Reading the interface between a minibinder and a Streptomyces I36 protein

The target, a peptidase inhibitor family I36 protein from Streptomyces luteireticuli, offers a site where aromatic rings lie among polar loops and charges of both signs. A binder must cover the oily surfaces while compensating the polar groups it takes out of water.

Target sequence: MRVGFARLATCAGAVALLAGLSATSATATARVAPDSGDCRQGEFCLWDDADYQGRFGFFTSQVANLRQNGLNDNVSSVINKTDRSWCLYRDADFSGEYRVIRPGQWVPNLRNSTWGFNDMASSARPC

Starting 64-residue minibinder: NQKVENFRKEIKIDIKNMPIESEEDIISYAKYMKRMMKRHGISEEDIEELIKLIFELYEEKKKQ

Backbone model:
Amino acid sequence: MRVGFARLATCAGAVALLAGLSATSATATARVAPDSGDCRQGEFCLWDDADYQGRFGFFTSQVANLRQNGLNDNVSSVINKTDRSWCLYRDADFSGEYRVIRPGQWVPNLRNSTWGFNDMASSARPC
Amino acid sequence: NQKVENFRKEIKIDIKNMPIESEEDIISYAKYMKRMMKRHGISEEDIEELIKLIFELYEEKKKQ
């Protein structure tokens, strides 16, 4: 499981298939990565500004409270590079109004009329 | 150049998987990718080539 706010790790271990899960969970302490906002395959990525800018967080599993990531009620853009739909919820713990981000979907601005969800997300999980 | 090839592969995967709803979606994507390519030191010549690839793949996808 990989949970990170920007700067992720170059989790080399994640790529190396270590037997067991290992792998890679490890702990390769993330070196300070460039602040690029680089969303990688298999990640669900959130930014606090539109157009994939600003504070960046990426997730490979559910996040019950985005406040711990500094993104609560500030998310403005989203990239879903996972093979699952993800639900962005208004309230923590997967509660309240939500929007579904389809596999492979890139959302440059949650404010637009399709989404109407800018600065509202507090939790997210595959759905 | 390995970095250029990594971006090329990523672009092909991204466009294949993306549910593109409008031209604005692909323009936003191209802007993001240009920023990432510049940050990774890709030459302007190669960036132009890869942006061209993005739009070629988008046009192919629209025909499907």
């Amino acid at each position: 499981m990989r949970v990170g706010f920007a700067r992720l790790a170059t989790c080399a271990g994640a790529v190396a298939l270590l037997a067991g899960l290992s792998a890679t969970s490890a702990t390769a302490t993330a070196r300070v990565a460039p602040d690029s906002g680089d969303c990688r395959q298999g990640e669900f990525c959130l930014w606090d500004d539109a157009d994939y800018q600003g504070r960046f967080g990426f997730f490979t599993s559910q996040v019950a409270n985005l406040r711990q990531n500094g993104l609560n009620d500030n998310v403005s853009s989203v990239i879903n590079k996972t093979d699952r739909s993800w639900c962005l919820y208004r309230d923590a713990d997967f509660s309240g109004e939500y929007r579904v981000i389809r596999p492979g979907q890139w959302v440059p601005n949650l404010r637009n009329s399709t989404w109407g969800f800018n600065d509202m997300a507090s939790s997210a999980r595959p759905c | 150049n390995q970095k250029v090839e990594n971006f090329r592969k990523e672009i092909k995967i991204d466009i294949k998987n993306m549910p593109i709803e409008s031209e604005e979606d692909i323009i936003s994507y191209a802007k993001y990718m240009k920023r990432m390519m510049k940050r990774h030191g890709i030459s302007e010549e190669d960036i132009e080539e890869l942006i061209k690839l993005i739009f070629e793949l988008y046009e192919e996808k629209k025909k499907q």

All structures and binding changes here were computed, and none was confirmed by measurement. Each mutant was compared with the parent sequence, meaning the best design up to that point. Mutations always refer to the binder.

1. The mutant p.Glu21Trp/p.Met36Glu replaced a loop glutamate paired with target Arg102 and a helix 2 methionine resting on target Ser36. Its modelled complex appeared less stable than the parent's. Trp21 found no steady partner, Glu36 grazed target Gly37 and Asp38, and binder Asp14 lost its hydrogen bond to target Gln41. The broken salt bridge or the meeting of like charges could have been responsible.

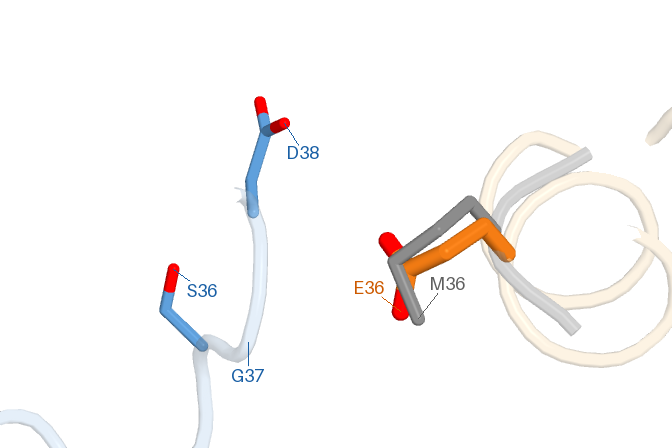
The p.Met36Glu site by target Ser36, Gly37 and Asp38, with the old side chain gray, the new one orange and target residues blue. Only one of the repeated predictions is pictured each time, with dashes for its possible hydrogen bonds; the text goes by what most predictions agree on, which may be fewer bonds.

2. In helix 1, p.Asn17Gln lengthened an amide that brushed target Pro103 and Gly104. Predicted binding held. Gln17 settled against both and hydrogen-bonded to the backbone of target Thr82, perhaps gaining no more than it paid to leave water.

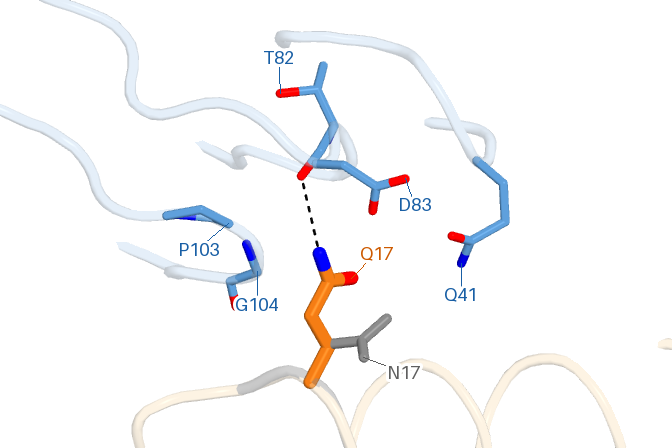
The p.Asn17Gln site with target Gln41, Thr82, Pro103 and Gly104.

3. The mutation p.Glu10His removed a helix 1 carboxylate that hydrogen-bonded to target Gln41 and formed a salt bridge with target Lys81. The computed effect was reduced engagement. His10 made no lasting contact, and binder Asp14 also let go of Gln41. A shorter, mostly neutral side chain was probably a poor partner for the lysine.

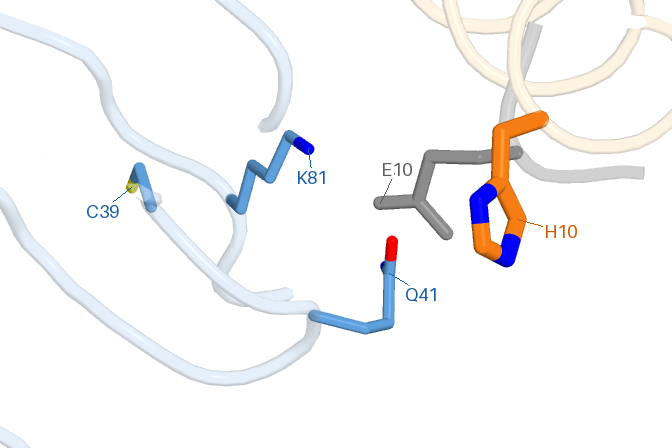
The p.Glu10His site with target Cys39, Gln41 and Lys81.

4. In helix 2, p.Tyr32Trp enlarged a ring that lay against target Tyr52 and Trp106 and hydrogen-bonded to the backbone of target Gly37 and Cys39. Compared with the parent, the mutant showed a predicted loss of affinity. Trp32 kept the aromatic packing without the hydrogen bonds, and binder Arg35 lost its bond to the Tyr52 backbone. The bulky indole may have fitted poorly in these surroundings.

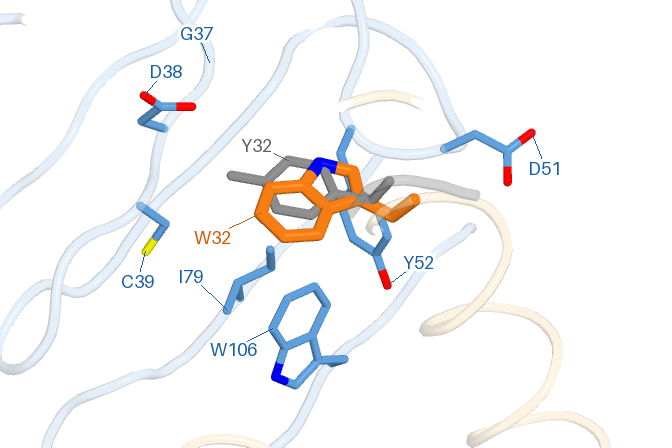
The p.Tyr32Trp site with target Gly37, Cys39, Tyr52 and Trp106.

5. The pair p.Glu5Lys/p.Lys9Glu exchanged charges at helix 1 positions with no steady target contact. The modelled complex appeared as stable as the parent's. Neither new residue engaged the target and the net charge was unchanged, which likely explained the indifference.

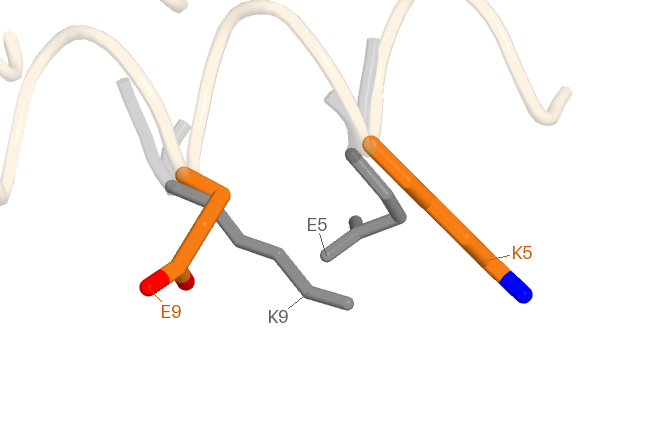
The p.Glu5Lys/p.Lys9Glu sites, with no target residue near enough to draw.

6. In helix 2, p.Tyr29Phe/p.His40Asp took the hydroxyl off a ring lying on target Trp106 and replaced a histidine that skimmed target Asp38. Predicted binding improved, and this mutant became the parent sequence. Phe29 still lay on Trp106, while Asp40 had no steady partner. A less polar ring may have suited the indole, but the contacts gave no clear explanation and neither mutation was tested alone.

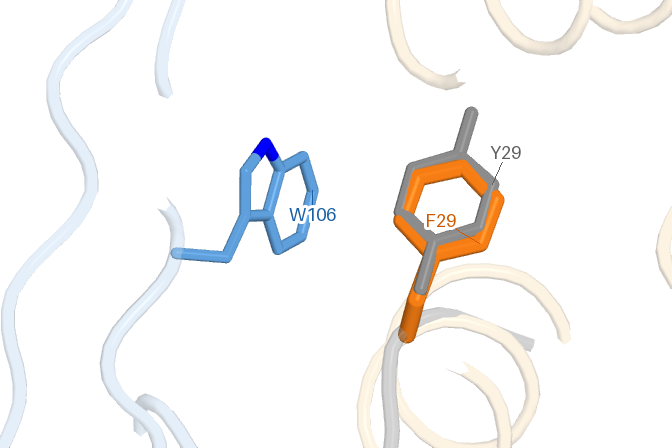
The p.Tyr29Phe site with target Trp106.

7. The mutation p.Asp14Glu added a methylene to a helix 1 residue that bonded to target Gln41, paired with target Lys81 and touched target Trp106. Computed engagement fell sharply. Glu14 kept the salt bridge, packed on Lys81 and Trp106, and hydrogen-bonded to Trp106 instead of Gln41, while binder Pro19 left target Gly104. The extra length probably disturbed the seating of the nearby binder loop, so preserving charge was not enough.

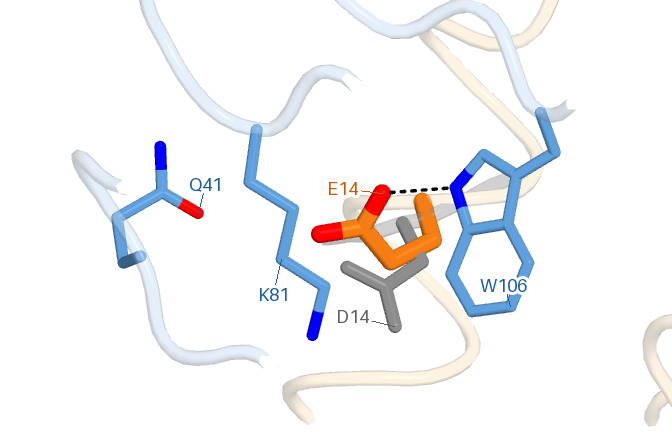
The p.Asp14Glu site with target Gln41, Lys81 and Trp106.

8. Early in helix 2, p.Asp25Ile/p.Ser28Ala replaced an aspartate at the fringe of target Trp106 and Pro108, and a serine resting on Pro108. Relative to the parent, predicted affinity was essentially unchanged. Both new side chains packed on the proline, suggesting that this edge accepted hydrophobic groups without rewarding them.

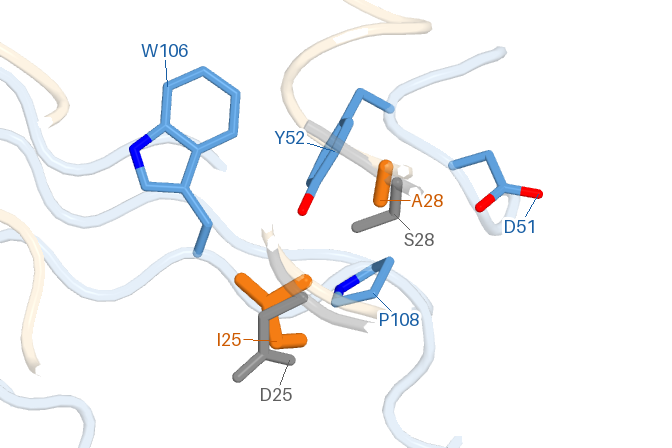
The p.Asp25Ile/p.Ser28Ala sites with target Tyr52, Trp106 and Pro108.

9. The mutant p.Tyr32Trp/p.Met33Gly again replaced the hydrogen-bonding tyrosine, and also removed an adjacent methionine that just reached target Trp106. Its modelled complex appeared about as stable as the parent's. Trp32 packed as in mutant 4, and Gly33 made no steady contact. Binder Arg35 switched its backbone bond from target Tyr52 to Asp51, and binder Ile13 met target Gln41. Glycine may have made room for the indole, although the parent had also changed since mutant 4.

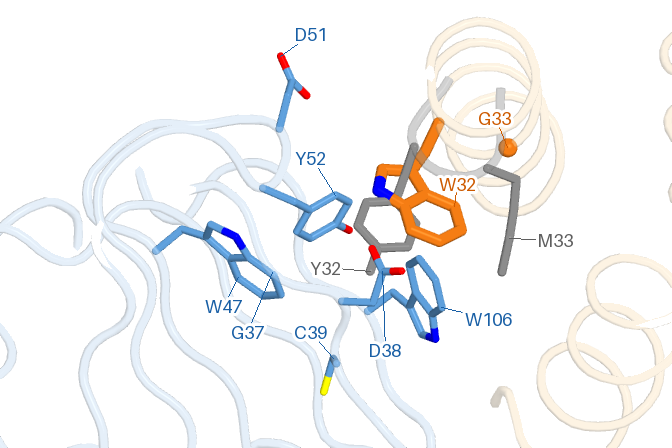
The p.Tyr32Trp/p.Met33Gly sites with target Asp51, Tyr52 and Trp106.

10. In helix 2, p.Arg35Phe replaced an arginine hydrogen-bonded to the backbone of target Tyr52. Predicted binding worsened. Phe35 only grazed target Gln53, and the likely cost was that a phenyl ring could not donate a hydrogen bond to a backbone carbonyl.

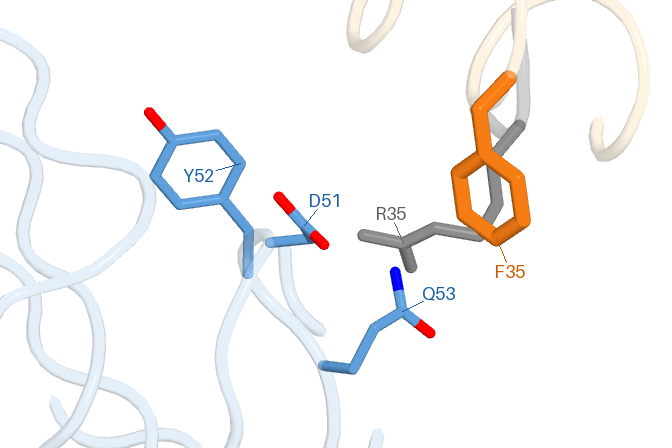
The p.Arg35Phe site with target Asp51, Tyr52 and Gln53.

11. With p.Tyr32Met, a flexible chain replaced the ring that lay on target Tyr52 and Trp106 and bonded to the backbone of target Gly37 and Cys39. Computed engagement was comparable to the parent's. Met32 kept only the packing, while binder Arg35 gained a bond to the target Asp51 backbone and binder Ile13 met target Gln41. The tyrosine's hydrogen bonds thus seemed dispensable when the space was suitably filled and neighbours could adjust.

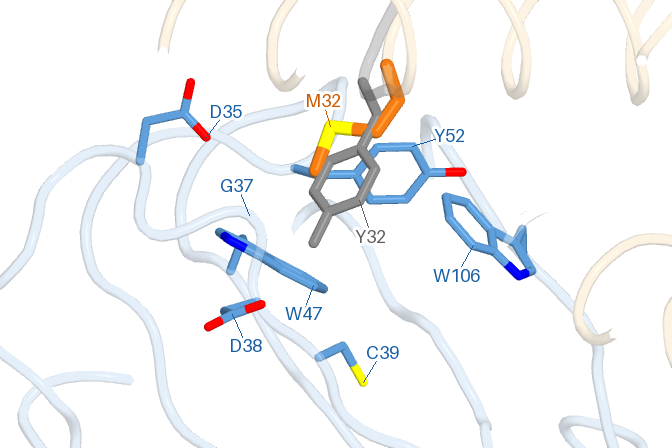
The p.Tyr32Met site with target Gly37, Cys39, Tyr52 and Trp106.

12. The mutation p.Asp25Glu extended the helix 2 acid at the fringe of target Trp106 and Pro108. Against the parent, the mutant showed a predicted gain in affinity, and it was carried forward. Glu25 itself only brushed these residues and target Gln105, but binder Glu24 and Ser28 gained hydrogen bonds to target Asn112 and Tyr52, respectively. The benefit may have been indirect, through a resettling of the helix, even though binder Glu10 came close to the like charge of target Asp38.

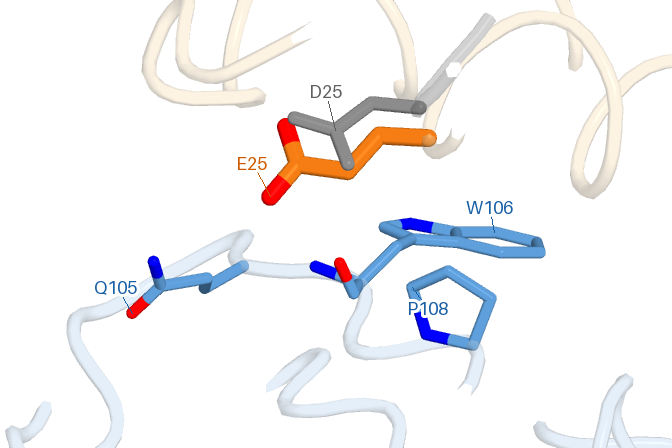
The p.Asp25Glu site with target Gln105, Trp106 and Pro108.

13. In helix 2, p.Met36Arg replaced a methionine that by then had no steady target contact. The modelled complex appeared more stable, making this mutant the parent sequence. Arg36 lay against target Asp38 and formed a salt bridge with it, and binder Arg39 paired with it too. Binder Glu10 no longer crowded that acid, binder Tyr32 reached target Ile79, and binder Ser28 left target Tyr52. Charge complementarity was the likely reason, consistent with the setback when mutant 1 included glutamate here.

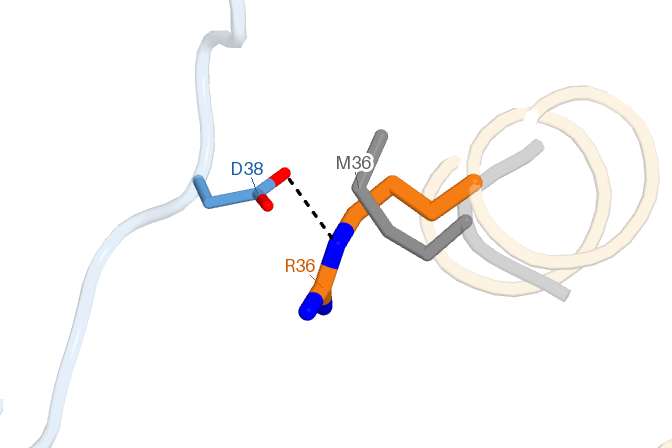
The p.Met36Arg site with target Asp38.

14. The pair p.Ile13Glu/p.Asp40His changed a helix 1 isoleucine that skimmed target Gln41 and a helix 2 aspartate with no steady partner. Predicted binding held. Glu13 stayed marginal, whereas His40 packed on target Pro34 and hydrogen-bonded to its backbone and to target Asp35 and Asp38. Binder Arg39 also bonded to the Pro34 backbone. These gains may have been offset as binder Arg36 neared the positive target Lys81 and binder Arg35 lost its bond to target Tyr52.

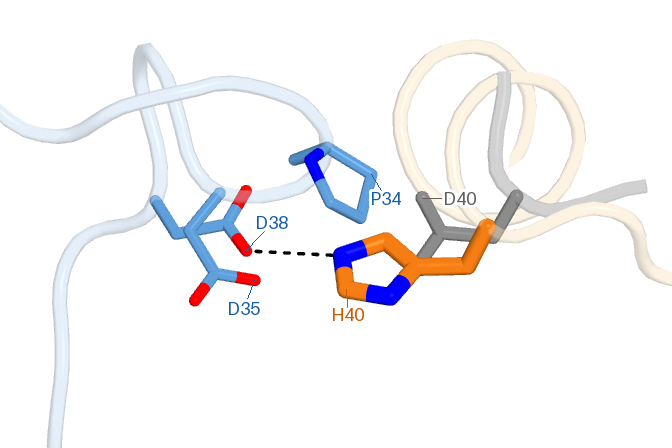
The p.Asp40His site with target Pro34, Asp35 and Asp38.

15. Next, p.Ile13Glu alone replaced the isoleucine beside target Gln41. Computed engagement matched the parent's. Glu13 touched Gln41 just as lightly, which suggested that mutant 14 had not concealed a gain from His40 behind a penalty at position 13.

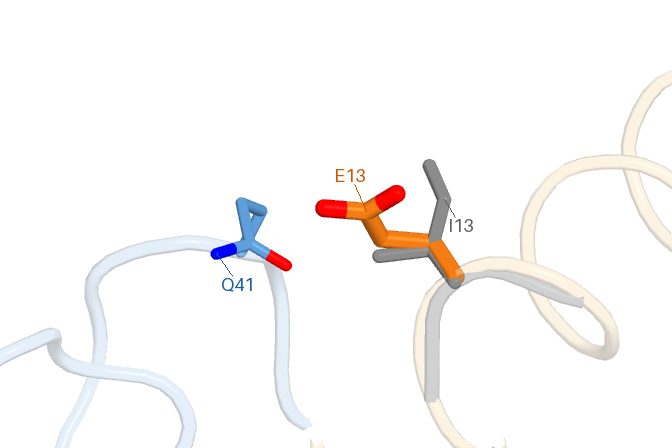
The p.Ile13Glu site with target Gln41.

16. The mutation p.Asn17Tyr put a ring in place of the helix 1 amide that brushed target Gln41, Pro103 and Gly104. In comparison with the parent, no real change in affinity was predicted. Tyr17 merely grazed Pro103 and Gly104. Together with mutant 2, this pointed to a tolerant rim position.

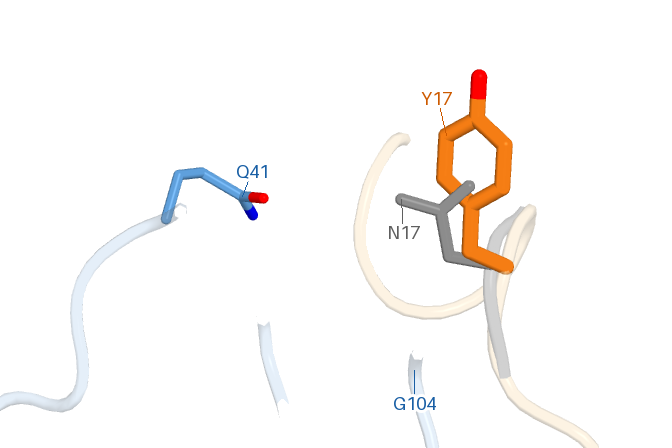
The p.Asn17Tyr site with target Gln41 and Gly104.

17. With p.Asp14Phe, an aromatic side chain replaced the helix 1 aspartate that paired with target Lys81 and lay against target Trp106. The modelled complex appeared far less stable than the parent's. Phe14 packed on Trp106, but the salt bridge vanished and binder Pro19 lost target Gly104 and Gln105. As with glutamate, a larger side chain seemed to unseat the loop.

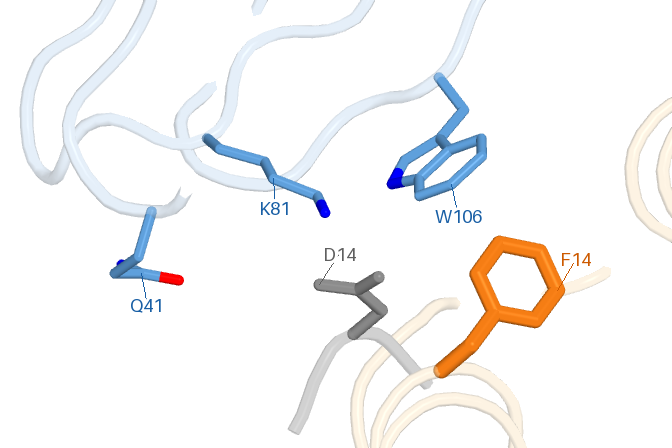
The p.Asp14Phe site with target Gln41, Lys81 and Trp106.

The best design was mutant 13, carrying p.Asp25Glu/p.Tyr29Phe/p.Met36Arg/p.His40Asp. It was predicted to bind far better than the starting design, with a confidently modelled interface.

Final sequence: NQKVENFRKEIKIDIKNMPIESEEEIISFAKYMKRRMKRDGISEEDIEELIKLIFELYEEKKKQ

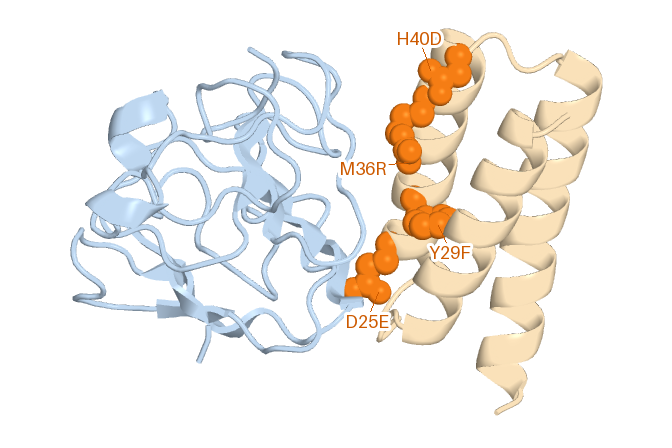
The whole final complex, with the target pale blue, the binder pale orange and the side chains that differ from the start as orange spheres.

The predictions favored a binder that surrounded target Trp106 with Met18, Phe29 and a well-fitting side chain at 32, either tyrosine or methionine. Around this core, they favored the acids Glu10 and Asp14 facing target Lys81, Arg36 and Arg39 facing target Asp38, and Arg35 bonding to the backbone of target Asp51 and Tyr52. Binder Pro19 lay along target Arg102, Gly104 and Gln105, binder Glu21 paired with Arg102, and glutamate was preferred to aspartate at 25, beside target Pro108. Binder positions 5, 9, 13 and 17 tolerated the changes tried. The models argued most strongly against enlarging binder Asp14, and also against removing the acid at 10, placing a phenyl ring at 35, or introducing tryptophan at 32 on its own.